# Substitutions in a nanobody against 6-carboxy-5,6,7,8-tetrahydropterin synthase

The target is 6-carboxy-5,6,7,8-tetrahydropterin synthase from Pseudomonadota: MFGLTVRDQMMVTHSLNGDVFGPAQKLHGTTYVVDVTFERHQLDKNDLIVEADLAVQLLREVLGEFDMQNLDERLEFEGRNTTTEFMAGVVFERMANAVRQGRLGDSGKGLSSLRVTLSGSQVVWATYHAGI

The starting binder is a nanobody of 120 residues: EVQLVESGGGLVQPGGSLTLSCAASGFTLSFYPMAWYRQAPGKKRELVAGILLGGRTVYDDSVKGRFTISRDNAKNSVYLQMNSLRAEDTAVYYCARTLGDFSESSVDVWGQGTLVTVSS

The predicted pose of the binder on its target:
Amino acid sequence: MFGLTVRDQMMVTHSLNGDVFGPAQKLHGTTYVVDVTFERHQLDKNDLIVEADLAVQLLREVLGEFDMQNLDERLEFEGRNTTTEFMAGVVFERMANAVRQGRLGDSGKGLSSLRVTLSGSQVVWATYHAGI
Amino acid sequence: EVQLVESGGGLVQPGGSLTLSCAASGFTLSFYPMAWYRQAPGKKRELVAGILLGGRTVYDDSVKGRFTISRDNAKNSVYLQMNSLRAEDTAVYYCARTLGDFSESSVDVWGQGTLVTVSS
Repeated sequence: MFGLTVRDQMMVTHSLNGDVFGPAQKLHGTTYVVDVTFERHQLDKNDLIVEADLAVQLLREVLGEFDMQNLDERLEFEGRNTTTEFMAGVVFERMANAVRQGRLGDSGKGLSSLRVTLSGSQVVWATYHAGI
Repeated sequence: EVQLVESGGGLVQPGGSLTLSCAASGFTLSFYPMAWYRQAPGKKRELVAGILLGGRTVYDDSVKGRFTISRDNAKNSVYLQMNSLRAEDTAVYYCARTLGDFSESSVDVWGQGTLVTVSS
């Protein structure tokens, strides 16, 4: 299986509910480094996985929804902890929807899966990986 | 393919109850706010109820205390329990997936709708 990874980042503020989170229960900032890997079994007619510039641009647009925002103020997330794991799933769904809507052109229709990895530190990261 | 399929509509007498179901396919329900809208003949489509990822609900004032939205993420389904139905509840009811808030412009997937008729 072929994979192309693009990387960007987003800076958020949030707080997490529950004693297990310790100091993260207070409002704090997190910079997430975000890797999105586009996967396919066979290259397209141009021997590409997808056009890299389109993939980079799409990731920037998706992260722009959250970048420099307080996630606690987003009604859609009310009642959920915006953990690295949860946000990996959210970013995956935004990317998957955009791919299904044709935002990566005809070549994007040949993708089989996405892998989204969020790193809030240099030592721990979370991944959501599923078919599209 | 992403789809929302509503069921449970029908004819009911005033004061009666119905449960509408919305089966989602092609996406993971738990990552999206979901809503029910309705459109009566000659009127604009309006929000009835919405449910956020963490379970917080919102309701139009005309249905508060009578209608309950819920979700079952394991069954990938959303429900609308409608009690104490009134003639003015007669409408086509639509299940909707939203991206953020419950404004109609934030809806990116609509179901085909199910008709509810409240008539004596």

The site on the target includes helical residues L75 and E76, a loop carrying E78, G79 and R80, a helix running through F86 to R100, and Y128 on a strand. Numbering is sequential along each chain and follows no antibody scheme.

In the binder's first binding loop, CDR1, F31 rests against target F86, G89, V90, E93 and Y128, while Y32 reaches target E93 and N97. CDR2 covers the target's L75 to E78 stretch, R97 in CDR3 meets target N97, and framework residue V2 leans on target R100.

Each round makes one substitution in the template, the best design so far. All structures and binding changes are computed predictions, and none is confirmed by measurement.

## Round 1: L53D

Binder L53, in CDR2, lies against target E76, F77 and F86. Does L53D leave binding unchanged?

No, predicted binding drops sharply. The variant cannot be placed reliably on the target, so its contacts are unknown. A plausible cause is that aspartate brings a negative charge close to the target's acidic E76.

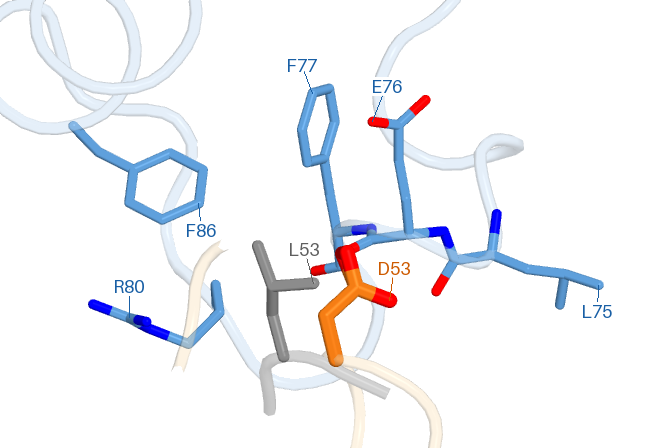
L53D is shown with the old side chain in gray, the new one in orange, and target L75, E76, F77, R80 and F86 in blue. Throughout, dashed lines are the polar contacts of just the one model drawn; the text goes by what most predictions agree on, which may be fewer bonds.

## Round 2: P33L

Binder P33, in CDR1, only grazes target E76. Should you prioritize P33L when choosing which binders to make?

There is no particular reason to, since predicted binding is about the same, and the template keeps proline. Leucine does settle against target E76, but a nonpolar contact with this charged residue seems to add little.

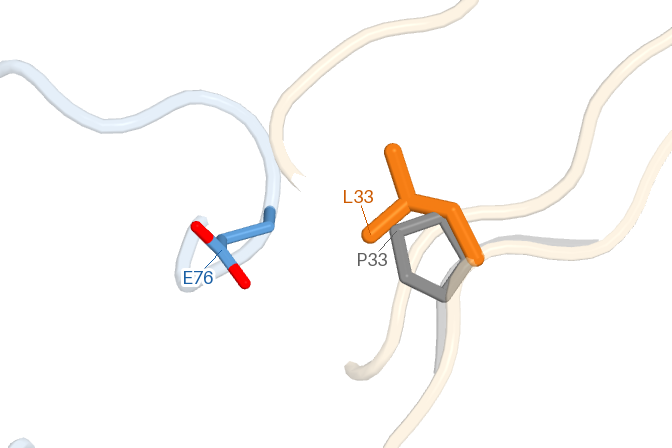
P33L is shown beside target E76.

## Round 3: G54F

Binder G54, in CDR2, shares a hydrogen bond with target E78, backbone to backbone. With G54F, would the binder hold the target more firmly?

No, it is predicted to hold far less firmly, and no dependable binding geometry emerges. A bulky ring may not fit where the two backbones come so close.

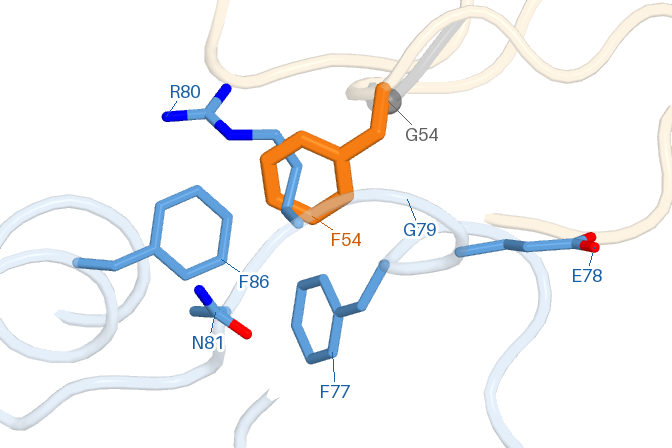
G54F is laid onto the earlier design's pose, among target F77, E78, G79, R80, N81 and F86.

## Round 4: Y32R

Binder Y32 rests on target E93 and hydrogen-bonds to both E93 and N97. Does Y32R leave binding as it is?

No, predicted binding goes down, and the variant's position is uncertain. Arginine looks like a natural partner for glutamate, but its flexible chain probably cannot reproduce the fit of tyrosine's ring and hydroxyl.

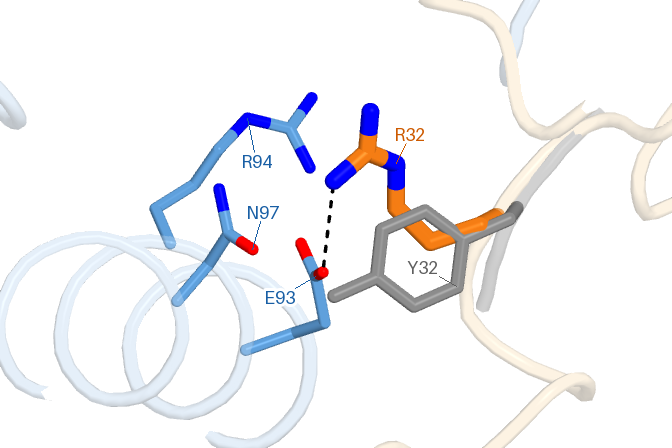
Y32R is shown with target E93, R94 and N97.

## Round 5: G54D

Binder G54 makes its bond to target E78 without any side chain. Does G54D deserve priority?

No, predicted binding falls steeply, leaving no trustworthy model of the complex. Aspartate may crowd the target's loop, and repulsion from E78 could add to the cost.

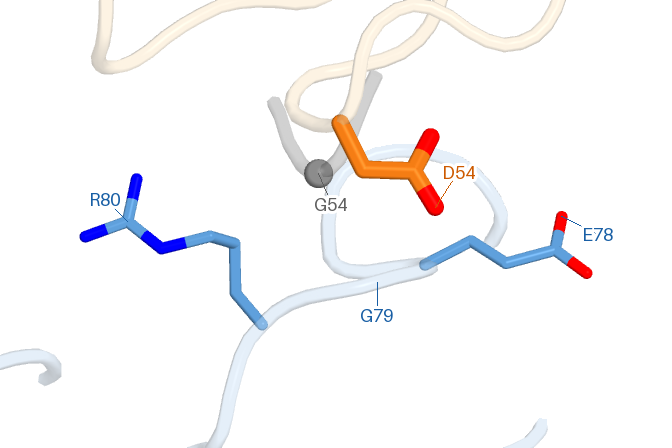
G54D is shown with target E78, G79 and R80.

## Round 6: L52V

Binder L52, in CDR2, makes a hydrophobic contact with target L75. Would L52V give a firmer hold?

No, the predicted hold is weaker. The new contacts cannot be assigned with confidence, though valine, being shorter and branched nearer the backbone, may lack the reach of leucine.

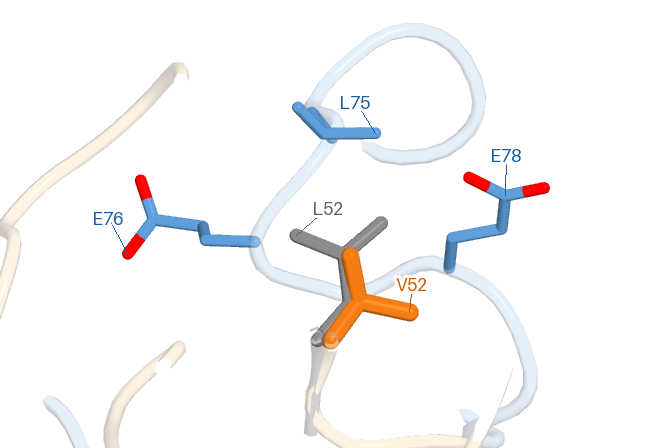
L52V is shown with target L75, E76 and E78.

## Round 7: T28N

Binder T28, in CDR1, only brushes target E93 and Y128. Does T28N leave binding unchanged?

No, predicted binding goes up, and T28N enters the template. N28 hydrogen-bonds to target Y128, and its backbone bonds to target E93. The amide reaches farther than threonine's hydroxyl, which probably turns a loose approach into a specific polar contact.

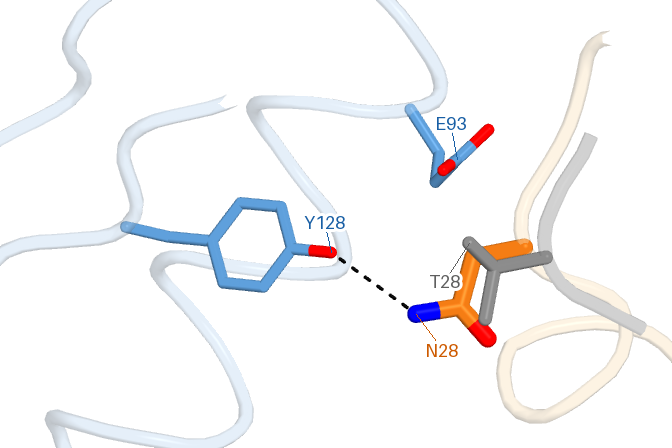
T28N is shown with target E93 and Y128.

## Round 8: G54R

In the new template, binder G54 still bonds to the backbone of target E78. Should G54R move up your list?

No, move it down, because predicted binding falls. R54 hydrogen-bonds to the backbone of target G79 and lies along G79 and R80, while binder L53 gains contact with target E76. However, the arginine sits near the positive charge of target R80. That repulsion, along with the loss of glycine's compactness, may outweigh the added contacts.

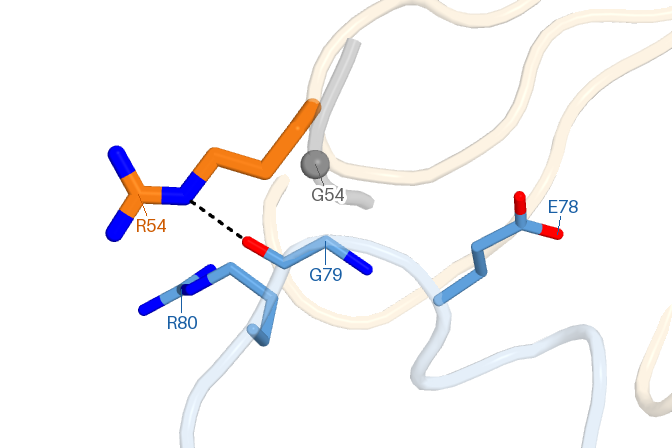
G54R is shown with target E78, G79 and R80.

## Round 9: P33H

Binder P33 has only a glancing contact with target E76. Would the binder grip more firmly with P33H?

Yes, the predicted grip is firmer, and P33H is carried forward. H33 presses against target E76, as does binder L53, and the backbone of binder S30 gains a hydrogen bond to target R80. Meanwhile, L53 leaves target F77 and binder G54 loses its bond to target E78. Leucine also reaches E76 without benefit, so histidine's polar ring, or the rearrangement around it, is the likelier cause.

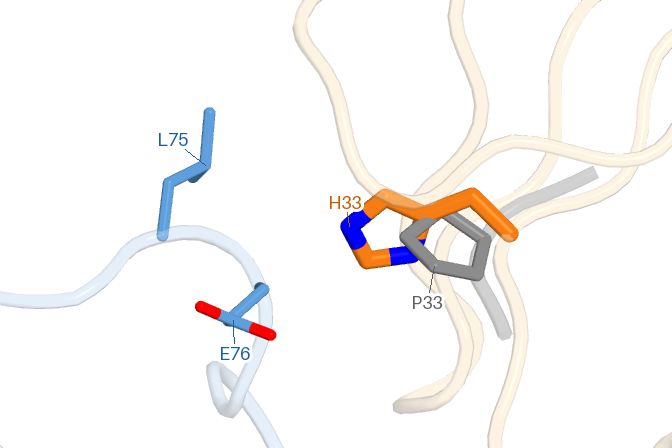
P33H is shown with target L75 and E76.

## Round 10: Y32H

Binder Y32 still links target E93 and N97 through hydrogen bonds. Is binding the same after Y32H?

No, predicted binding is much weaker. H32 keeps the bond and packing with target E93 but loses target N97, probably because it is too short. Binder L53 regains target F77, while binder R97 comes near target R100, where like charges may deepen the loss.

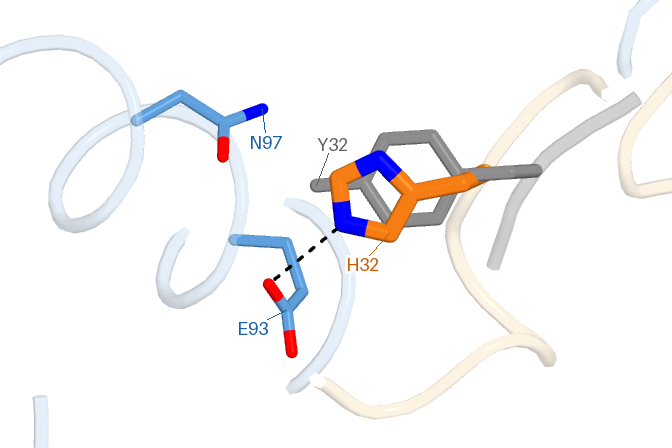
Y32H is shown with target E93 and N97.

## Round 11: F27Q

Binder F27, in CDR1, hardly meets the target, just skimming E93. Is F27Q one to prioritize?

No, predicted binding declines. Q27 has no lasting contact with the target, and the backbone of binder N28 loses its bond to target E93. The phenylalanine may serve mainly to hold CDR1 in shape for its neighbors.

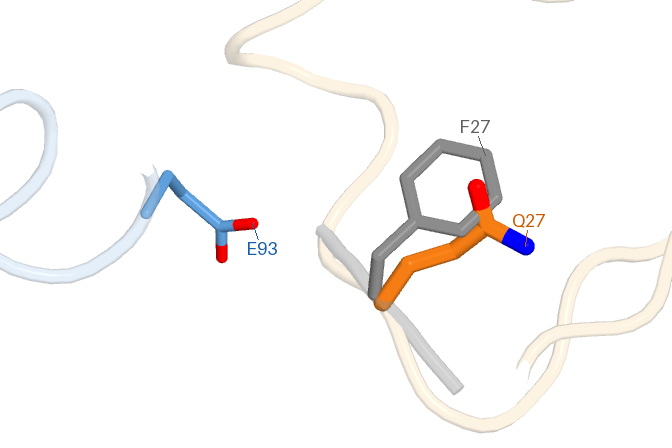
F27Q is shown beside target E93.

## Round 12: G54H

Binder G54 now makes only light contact with target E78, G79 and R80. Would G54H tighten the hold?

No, the predicted hold is far looser, with no reliable placement on the target. Since this template already lacks the backbone bond to E78, glycine's value probably lies in its small size or the backbone angles it allows.

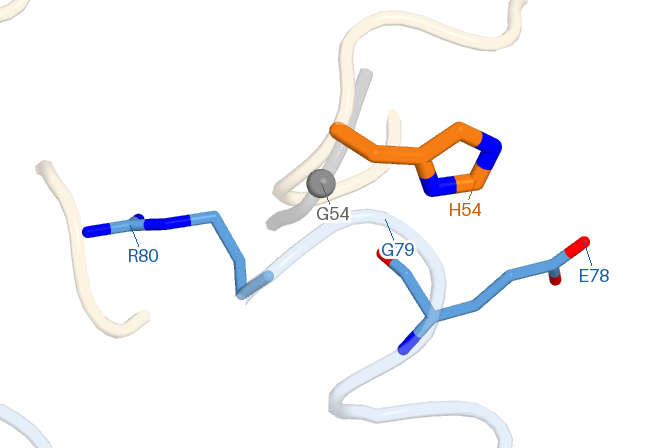
G54H is shown with target E78, G79 and R80.

## Round 13: N28G

Binder N28 bonds to target Y128 through its side chain and to target E93 through its backbone. Does N28G leave binding unchanged?

No, predicted binding goes down. G28 retains the backbone bond and binder L53 picks up target F77, but the bond to Y128 disappears. This suggests that the amide itself matters, although glycine may also loosen the loop.

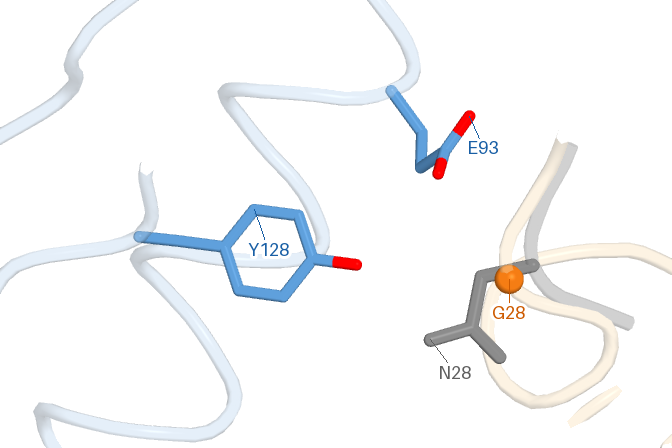
N28G is shown with target E93 and Y128.

## Round 14: Y32W

Binder Y32 lays its ring on target E93 and bonds to both E93 and N97. Should you prioritize Y32W?

No, binding is predicted to fall. W32 still bonds to E93 and touches both target residues, but it makes no hydrogen bond to N97. Extra aromatic surface apparently does not make up for that bond.

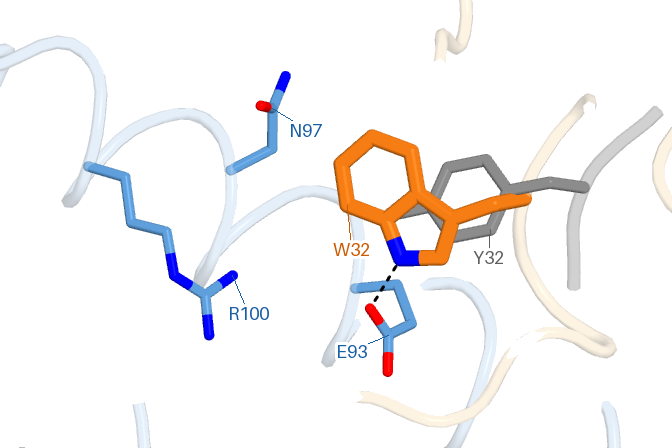
Y32W is shown with target E93, N97 and R100.

## Round 15: L53S

In this template, binder L53 sits against target E76 and R80. Would the binder hold on more firmly with L53S?

Yes, it is predicted to hold far more firmly, and L53S joins the template. S53 itself only skims those two residues. Elsewhere, binder H33 gains a hydrogen bond to the backbone of target L75, and binder L52 and L99 settle against target E78 and E76, respectively. Binder R56 stops packing against E78 but keeps its salt bridge to it.

A small, neutral, polar side chain probably suits these charged surroundings and lets its neighbors close in. The contrast with aspartate points to charge, although that substitution is made in a different template.

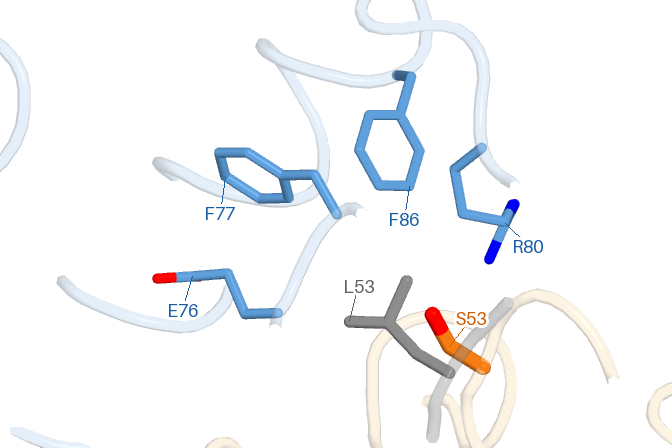
L53S is shown with target E76, F77, R80 and F86.

## Round 16: R97D

The binder's R97 hydrogen-bonds to the target's N97. Does R97D leave binding unchanged?

No, predicted binding drops greatly, so arginine stays. D97 makes no stable contact, probably because it is too short to reach. Binder S53 gains a bond to the backbone of target E76, and binder R56 again lies against target E78. However, binder H33 loses its bond to target L75, and binder L99 shifts from target E76 to R94, suggesting a disturbance across the interface.

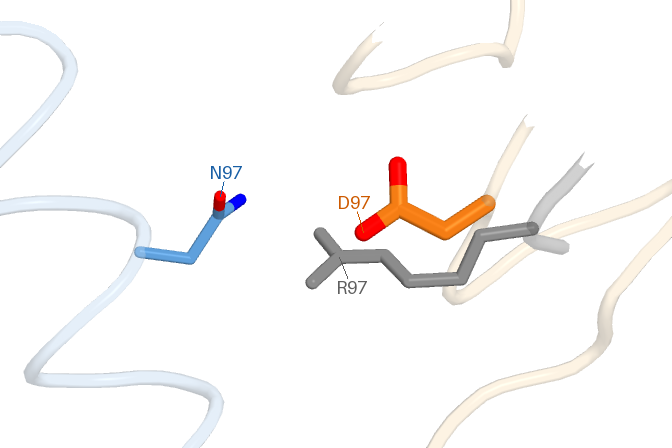
Binder substitution R97D is shown beside target N97.

## The resulting design

The best design combines T28N, P33H and L53S. It is predicted to bind far better than the start, and its interface is modelled with confidence.

Its sequence is: EVQLVESGGGLVQPGGSLTLSCAASGFNLSFYHMAWYRQAPGKKRELVAGILSGGRTVYDDSVKGRFTISRDNAKNSVYLQMNSLRAEDTAVYYCARTLGDFSESSVDVWGQGTLVTVSS

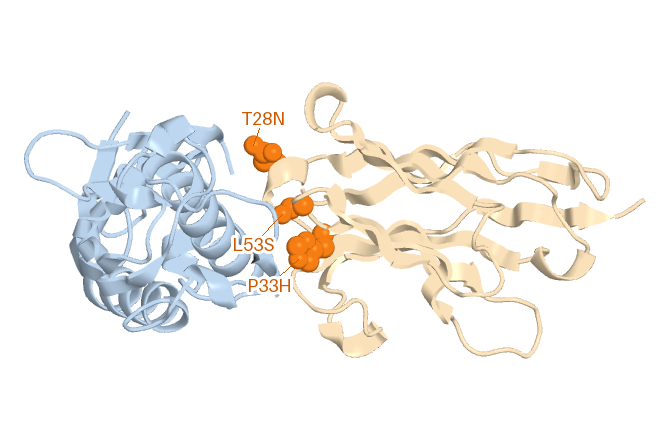
The whole complex is shown with the target in pale blue, the binder in pale orange, and the side chains changed by T28N, P33H and L53S as orange spheres.

## What this target wants from a binder

Along the target's E93 helix, the predictions favor aromatic packing surrounded by hydrogen bonds. Binder F31 covers the patch around target F86 and V90, though no round tests it. Position 32 prefers tyrosine, which bonds to both target E93 and N97, over arginine, histidine or tryptophan. Position 28 prefers an asparagine that reaches target Y128, and binder position 97 prefers arginine to aspartate opposite target N97.

Around target L75 to R80, they favor histidine at binder position 33, leucine over valine at 52, a small neutral serine at 53 and glycine at 54. Binder R56 pairs with target E78, and binder L99 rests on target E76.

The predictions argue against aspartate near target E76 and E78, a positive charge beside target R80, and every side chain tried at binder position 54. They also favor keeping binder F27, which, like G54, scarcely meets the target yet appears to position the residues that do.